The target is a phosphohydrolase from Burkholderiales, possibly a single domain of the full protein.

Target sequence: MTPSHWILTADGTDQHINGLQLLVQNKAPRIEVIAHSLAQINRFTGHAARPYSVAEHSILVADILDAQGHNCHVQRLGLMHDAHECMTGDAASPVKWVLNLAWIMFENPLAKLVRQHYHLQTAHTAYRHLVKHADLTALATERRDLMPFKAARNLLWDVIDRPGREVPALEAVSLNTPVREAMTWKHHRDTFLQRYELLTAQCQQMPGATA

The starting binder is a 94-residue helical miniprotein: MTFEEIKEKLEKKYEENPEKFKEKLANVLAKQYIKMLEEKGEDNADLDLAREVFQDYIEDNIDDAISILAEFYLEYGWGGDLDDDDALDLFDLN

Backbone model:
């Protein structure tokens, strides 16, 4: 008898999370379920100065890509790059290292499932490096504004602090403002959904990466 | 060797032939994962599918993938229990 491999999602679905099987069956959560979940999963294991969801992060990544002048396929890929976390949760780096191969084999098929279902695979192949850099820029901004990090006291974060390849935080954005503090998870859920629908419509009008 | 010394040696092997290194690494990680499943009594192992997943992971995460391999070297010594030519080649750090 196989142990439990499913979670009950917000729309009443028993969502199986054994990703290798799901890739064969192409059963990803609906976008409304993704938005609902991501808006309630807080990053940094809850140690940020305020609740900071995967949904807010995903919107920020899309905003960075937009400000850089990238097309809708790149922005849509950026918005959806952590969508599989509606199934895995947000795991801190030390947890991923302890689990190593098992975590990779849990997470990566689920990320690929989302890309297949939402027709992101062609964009991923073409633009994954742009999304990765925007993600690191978001991380640097989040650390500056939301984490109690002090370079003189705390361990450096290798992915953004590597000498000669430091990733700067955004100058034009502050994540620790009274306006953002007052926003609810439902605001970020709705913004994520609206952005997804807008970008999807734009991508349908633009020939290219629809697979 | 320390973790850092092992990692540096693996990074040099990667730089010498990145595509061949990535191919061997994906094979080794997939085989190690399948072995972990078999030790737990799992009989639904698909090596080819695991290899594809690790190939995709390595493309985006080469530094982390090398770190995983370095940790395996430390924990299991010489390629662990894998009787595999790619493992023997990757762990030949002398």
């Amino acid at each position: 008898m196989t142990p439990s491999h499913w979670i009950l999602t917000a729309d009443g679905t028993d969502q199986h999370i054994n990703g290798l099987q799901l890739l064969v069956q192409n059963k990803a959560p609906r976008i409304e379920v993704i938005a609902h979940s991501l808006a309630q999963i807080n990053r940094f294991t809850g140690h940020a100065a305020r609740p900071y969801s995967v949904a807010e992060h995903s919107i920020l990544v899309a905003d960075i890509l937009d400000a850089q002048g990238h097309n809708c396929h790149v922005q849509r890929l950026g918005l959806m790059h952590d969508a599989h976390e509606c199934m895995t949760g947000d795991a801190a780096s030390p947890v991923k290292w302890v689990l190593n191969l098992a975590w990779i084999m849990f997470e990566n098929p689920l990320a690929k499932l989302v890309r297949q279902h939402y027709h992101l695979q062609t964009a991923h192949t073409a633009y994954r490096h742009l999304v990765k850099h925007a993600d690191l820029t978001a991380l640097a901004t989040e650390r500056r504004d939301l984490m109690p990090f002090k370079a003189a006291r705390n361990l450096l974060w290798d992915v953004i602090d590597r000498p000669g390849r430091e990733v700067p935080a955004l100058e034009a954005v502050s994540l620790n403002t009274p306006v953002r503090e007052a926003m609810t998870w439902k605001h970020h859920r709705d913004t994520f959904l609206q952005r997804y629908e807008l970008l999807t419509a734009q991508c349908q009008q633009m020939p290219g990466a629809t697979a | 060797m320390t973790f850092e010394e092992i990692k540096e040696k693996l990074e040099k092997k990667y730089e010498e032939n990145p595509e061949k290194f990535k191919e061997k690494l994906a094979n080794v990680l997939a085989k190690q994962y399948i072995k972990m499943l078999e030790e737990k009594g799992e009989d639904n192992a698909d090596l080819d599918l695991a290899r594809e997943v690790f190939q995709d992971y390595i493309e985006d995460n080469i530094d982390d993938a090398i770190s995983i391999l370095a940790e395996f070297y430390l924990e299991y010594g010489w390629g662990g229990d894998l009787d595999d030519d790619d493992a023997l080649d990757l762990f030949d750090l002398n």

The site is a largely helical face of the target, where nonpolar W97, L101, I104 and M105 lie near basic residues such as K112 and R128. All structures and binding outcomes here are computer predictions, with nothing measured in a laboratory. Every change is made in the binder, and each step is built on and compared with the best design so far.

## Step 1: L49N+D56A

Q: In binder helix 3, L49 rests against target L20, and D56 forms salt bridges with target R115 and R128. What does L49N+D56A do?

A: Predicted affinity is about the same, and the starting design stays. N49 only grazes target M105, and A56 has no lasting partner. The binder shifts and its Y33 reaches target A102, which may offset the losses.

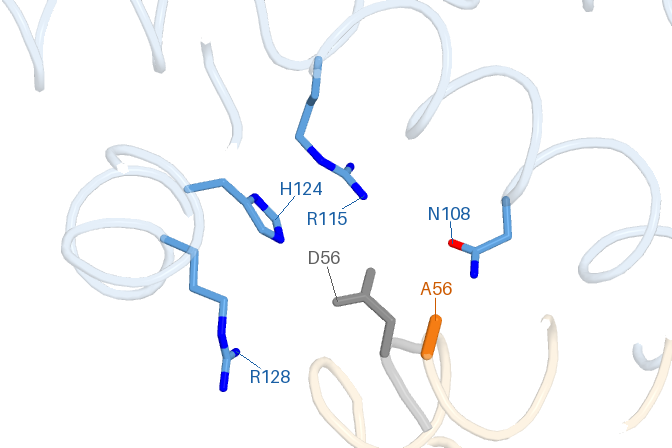
D56A near target N108, R115, H124 and R128, with the old side chain gray, the new one orange and target residues blue. Here and below, any dashes link polar atoms that lie close in one sampled model; the text counts only contacts that most of the models share.

## Step 2: Q32M+E59K

Q: Binder Q32, in helix 2, lies against target L101, and E59, in helix 3, against target R128. How does Q32M+E59K fare?

A: It scores level with the starting design and is not kept. M32 hardly reaches L101, and K59 makes no steady contact. Neither original contact seems essential at this stage.

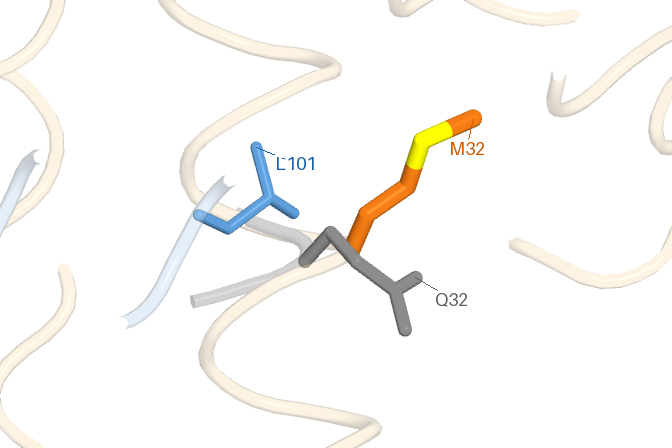
Q32M beside target L101.

## Step 3: V53N+D64W

Q: V53, in binder helix 3, sits on target M105 and P109, while D64, in helix 4, brushes target W97. What follows from V53N+D64W?

A: The pair is expected to reduce affinity and is dropped. N53 keeps valine's partners and hydrogen-bonds to target N108, as binder D56 now does, while W64 meets target S93 and W97. The added contacts do not explain the decline, though burying a polar amide in place of valine may be costly.

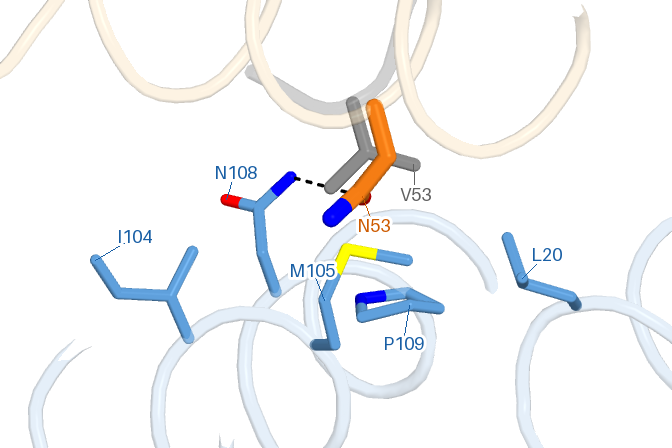
V53N among target L20, I104, M105, N108 and P109.

## Step 4: D56N+E71L

Q: Binder D56 pairs with target R115 and R128, and E71, in helix 4, skims target W97. What is the effect of D56N+E71L?

A: This variant scores below the starting design. N56 only brushes target N108 and K112, and L71 finds no partner, although binder F72 gains target N100. Losing the salt bridges may contribute, but step 1 lost them with no net cost, so that cannot be the whole story.

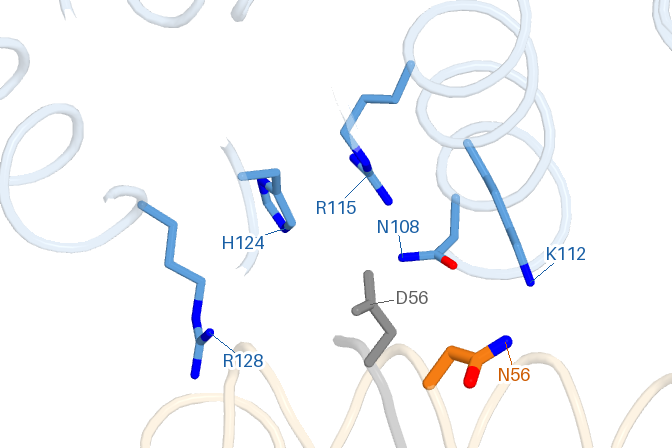
D56N with target N108, K112, R115, H124 and R128.

## Step 5: Y33E+E71Q

Q: Y33, in binder helix 2, covers target L101 and M105, and E71 lightly touches target W97. Where does Y33E+E71Q lead?

A: Affinity is expected to fall, so neither change is kept. E33 retains only M105, Q71 grazes target N100, and binder L49 leaves target L20. A charged carboxylate is probably a poor substitute for a ring on this nonpolar patch.

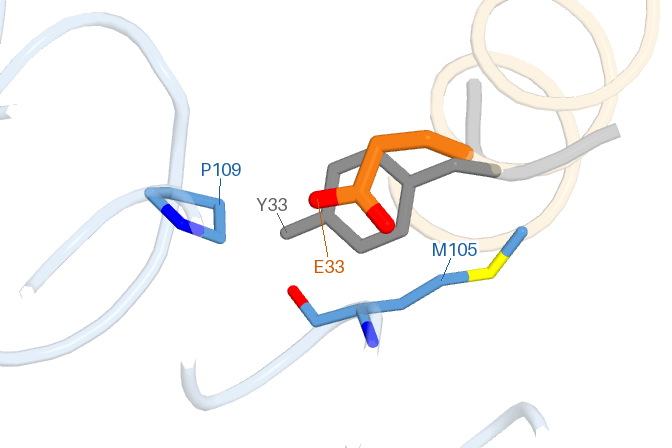
Y33E near target M105 and P109, with the old binder overlaid on the new pose.

## Step 6: L29M+Y33I

Q: Binder L29, in helix 2, touches target L101, and Y33 spans target L101 and M105. What happens with L29M+Y33I?

A: It scores below the starting design and is discarded. No reliable binding arrangement emerges, so the new contacts cannot be read. Both replacements are nonpolar, which suggests that shape matters here as well as hydrophobicity.

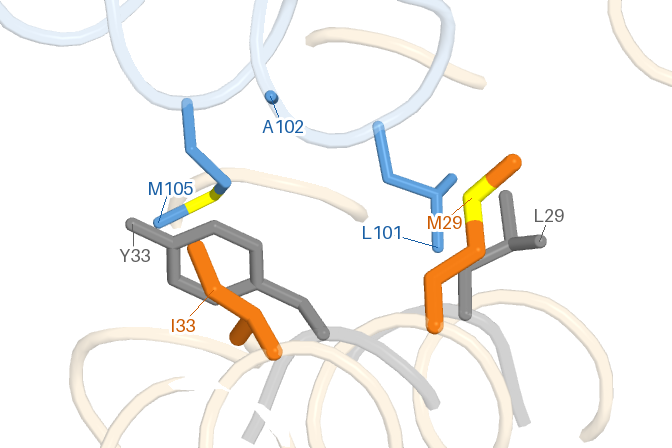
Y33I and L29M near target L101, A102 and M105, with the variant overlaid on the earlier pose.

## Step 7: Q32M+D56N

Q: Binder Q32 contacts target L101, and D56 bridges to target R115 and R128. How does Q32M+D56N compare?

A: The combination is expected to reduce affinity and is set aside. M32 grazes L101, and N56 grazes target N108 and K112. The binder moves, bringing its Y33, E59 and D60 into new contacts with target A102, R128 and H124, respectively. D56N, shared with step 4, is the likelier cause, although it is never tested alone.

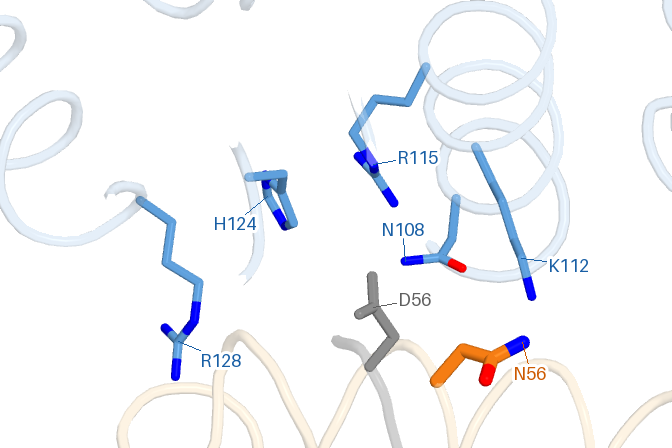
D56N amid target N108, K112, R115, H124 and R128.

## Step 8: Y33V+N61S

Q: Binder Y33 lies across target L101 and M105, and N61, in a loop, just reaches target K132. What comes of Y33V+N61S?

A: The starting design scores above this variant and stays. V33 holds M105 but loses L101, S61 has no stable contact, and binder L49 parts from target L20. Valine is probably too short to cover what tyrosine does.

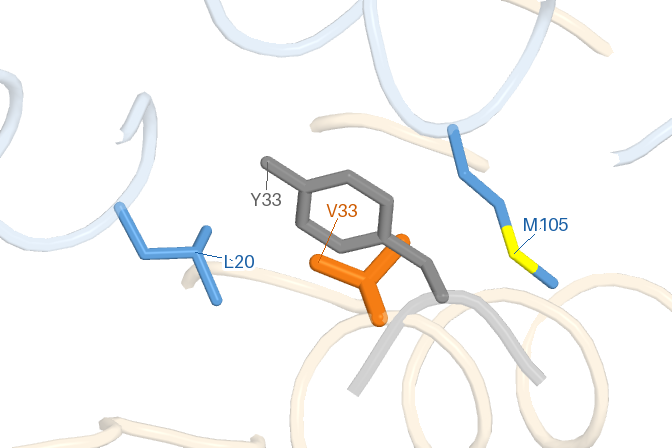
Y33V near target L20 and M105, with the old binder overlaid on the new pose.

## Step 9: L49E+F72L

Q: Binder L49 leans on target L20, and F72, in helix 4, on target L101. What does L49E+F72L do?

A: It is expected to enhance affinity and becomes the best design so far. Both new side chains only skim the old partners. Elsewhere, binder D63 gains a salt bridge with target R165, while binder K7 comes near the like-charged target R162. The contacts do not clearly explain the gain, and neither change can be credited alone.

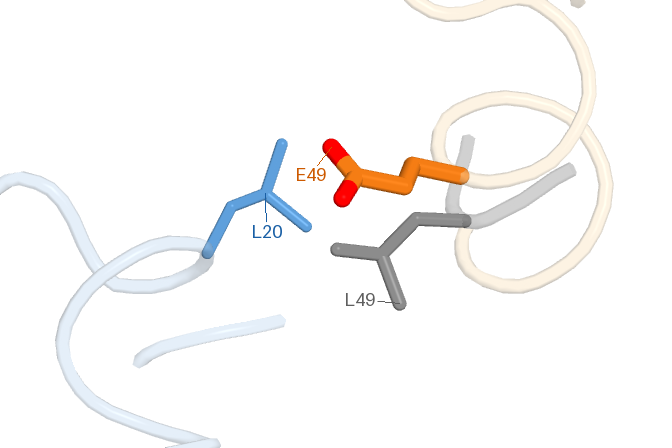
L49E beside target L20.

## Step 10: I68L+E71S

Q: In binder helix 4, I68 and E71 now both rest on target W97. How does I68L+E71S fare?

A: It scores above the step 9 design, and both changes are carried forward. L68 reaches target W97, N100 and L101, while S71 has no steady partner. Binder E59 gains a backbone hydrogen bond with target R128, and the D63 salt bridge disappears. Leucine, branching farther from the backbone, may fit this surface better, though E71S could also contribute.

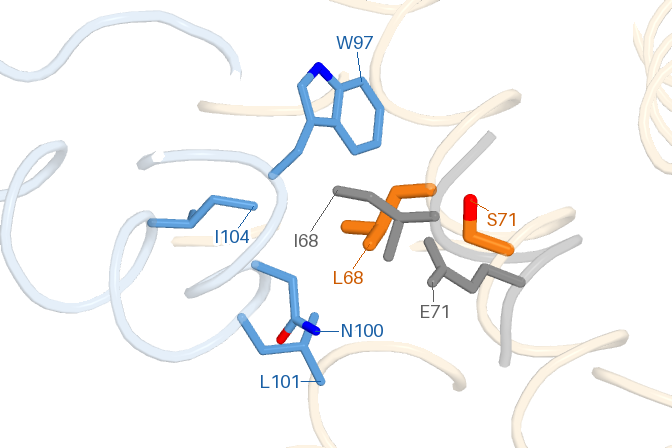
I68L and E71S with target W97, N100, L101 and I104.

## Step 11: D56N+E59D

Q: Binder D56 now pairs with target K112, and E59 holds target R128 through a salt bridge and a backbone hydrogen bond. What follows from D56N+E59D?

A: The pair is expected to reduce affinity sharply and is rejected. N56 merely brushes target N108 and K112, and D59 keeps only the backbone bond. Removing one charge and shortening the reach of another probably loosens the hold on this basic patch.

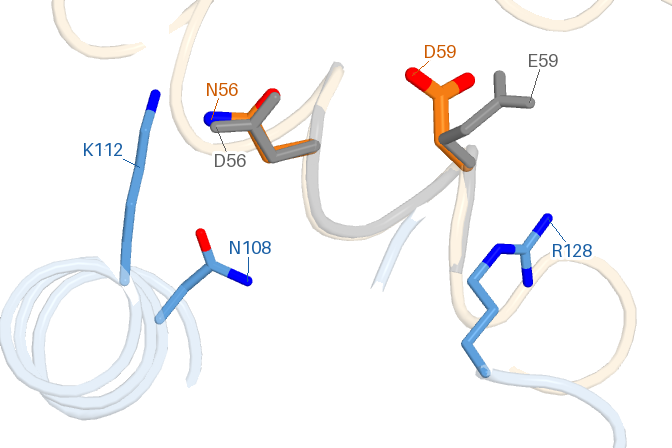
E59D and D56N near target N108, K112 and R128.

## Step 12: Y33M+D60S

Q: Binder Y33 covers target L101 and M105. D60, in helix 3, lies against target H124, hydrogen-bonds to it and pairs with target R128. What is the effect of Y33M+D60S?

A: The variant scores far below the best design so far and is dropped. M33 meets target L20 and M105, and S60 keeps just a hydrogen bond to R128. The binder slides: its L29 leaves L101, and its A50 and V53 leave M105. New contacts from binder M36, V53 and D56 apparently cannot make up for the disturbed nonpolar center and the lost charge.

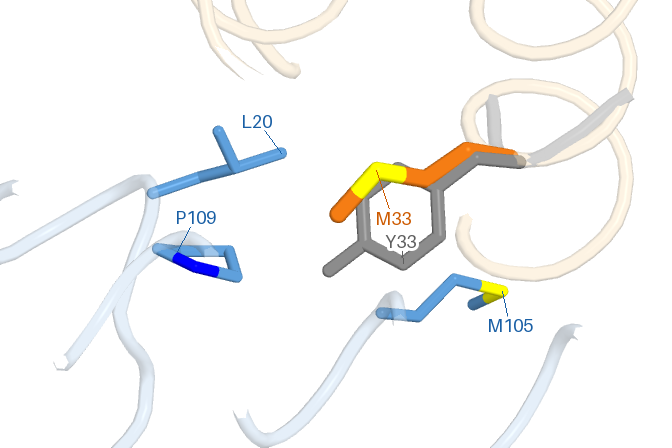
Y33M near target L20, M105 and P109, with the old binder overlaid on the new pose.

## Step 13: A50Q+Y57N

Q: In binder helix 3, A50 sits against target M105, and Y57 against target I104 and N108. What happens with A50Q+Y57N?

A: Expected affinity drops steeply, and neither change is retained. The model cannot place the binder with confidence. Putting polar amides against nonpolar residues, while removing a large ring, is a plausible cause.

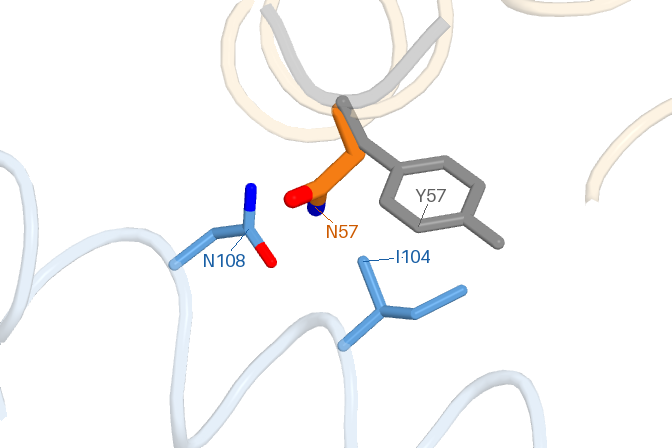
Y57N near target I104 and N108, with the variant overlaid on the earlier pose.

## Step 14: L29R+F54W

Q: Binder L29 touches target L101, and F54, in helix 3, nestles among target L101, I104 and M105. Where does L29R+F54W lead?

A: It scores far below the best design so far and is discarded. The binding arrangement is too uncertain to give contacts. Arginine may bury a charge beside L101, tryptophan may crowd a snug space, or both.

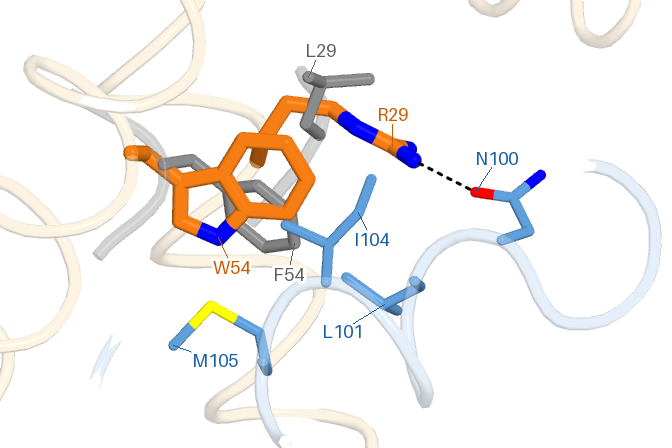
F54W and L29R with target N100, L101, I104 and M105.

## Step 15: L29F+N61D

Q: Binder L29 rests on target L101, while loop residue N61 now has no steady partner. What comes of L29F+N61D?

A: The pair is expected to enhance affinity and becomes the best design so far. F29 stays on L101, and D61 forms a salt bridge with target K132. Binder S71 settles on target W97 and L72 on target N100 and L101, while Y57 loses target N108. A broader nonpolar face and a complementary charge may both help.

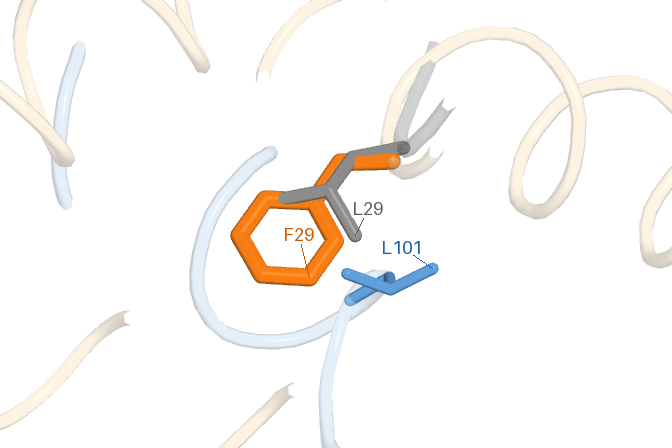
L29F beside target L101.

## Step 16: A50I+S67A

Q: Binder A50 contacts target M105, and S67, in helix 4, contacts target W97. How does A50I+S67A compare?

A: No clear difference in affinity is predicted, and the step 15 design stays. I50 and A67 keep the same partners. Position 50 seems to have room for a larger nonpolar group, and the hydroxyl at 67 appears dispensable.

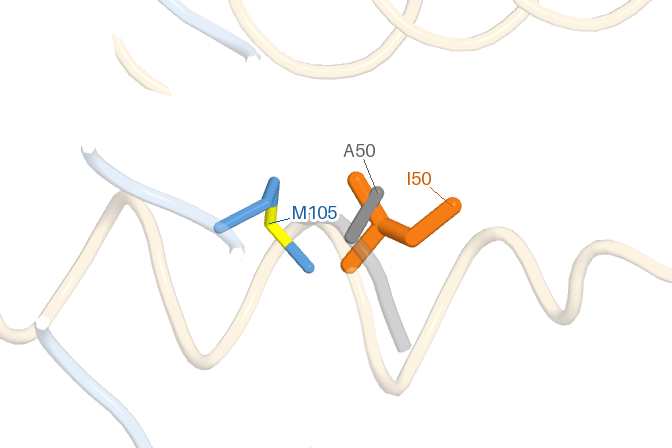
A50I beside target M105.

## Step 17: A50G+L72R

Q: Binder A50 lies against target M105, and L72 against target N100 and L101. What does A50G+L72R do?

A: The variant scores below the best design so far and is not kept. G50 scarcely reaches M105. R72 hydrogen-bonds to N100 and still touches L101, but binder Q32 loses L101. Glycine removes packing and tends to destabilize helices, and a charge beside L101 may add to the cost.

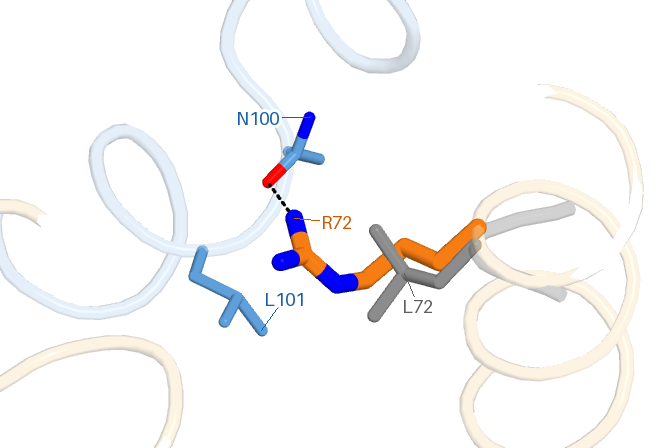
L72R with target N100 and L101.

## The resulting design

The best design overall comes from step 15 and carries L29F+L49E+N61D+I68L+E71S+F72L. It scores far above the starting design, and its interface is predicted with confidence.

Final sequence: MTFEEIKEKLEKKYEENPEKFKEKLANVFAKQYIKMLEEKGEDNADLDEAREVFQDYIEDDIDDAISLLASLYLEYGWGGDLDDDDALDLFDLN

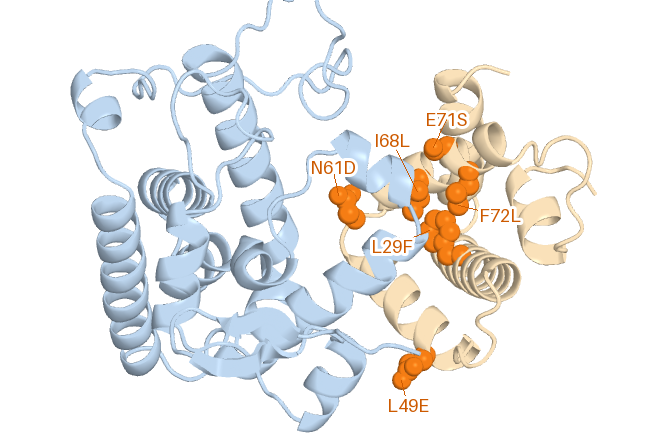
The whole final complex, with the target pale blue, the binder pale orange and side chains that differ from the start as orange spheres.

## What this target wants

The predictions favor a well-fitted nonpolar cover over target L101, I104 and M105. Binder F29, Y33, F54 and Y57 supply aromatic rings, with valine at 53 and alanine or isoleucine at 50. Leucines at binder 68 and 72 extend the cover toward target W97 and N100, beside small residues at 67 and 71.

Around this center, the predictions favor acidic side chains: binder D56 facing target K112, E59 facing R128, D60 facing H124 and D61 facing K132. Binder K7 and E11 add salt bridges with target D158 and R162, but these positions are untested. Binder 32 and 49 appear more tolerant.

The predictions argue against replacing binder Y33, placing asparagine at 56, enlarging F54, putting glycine at 50, or bringing polar and charged groups into the nonpolar center. Because all changes come in pairs, these preferences for individual positions remain inferences.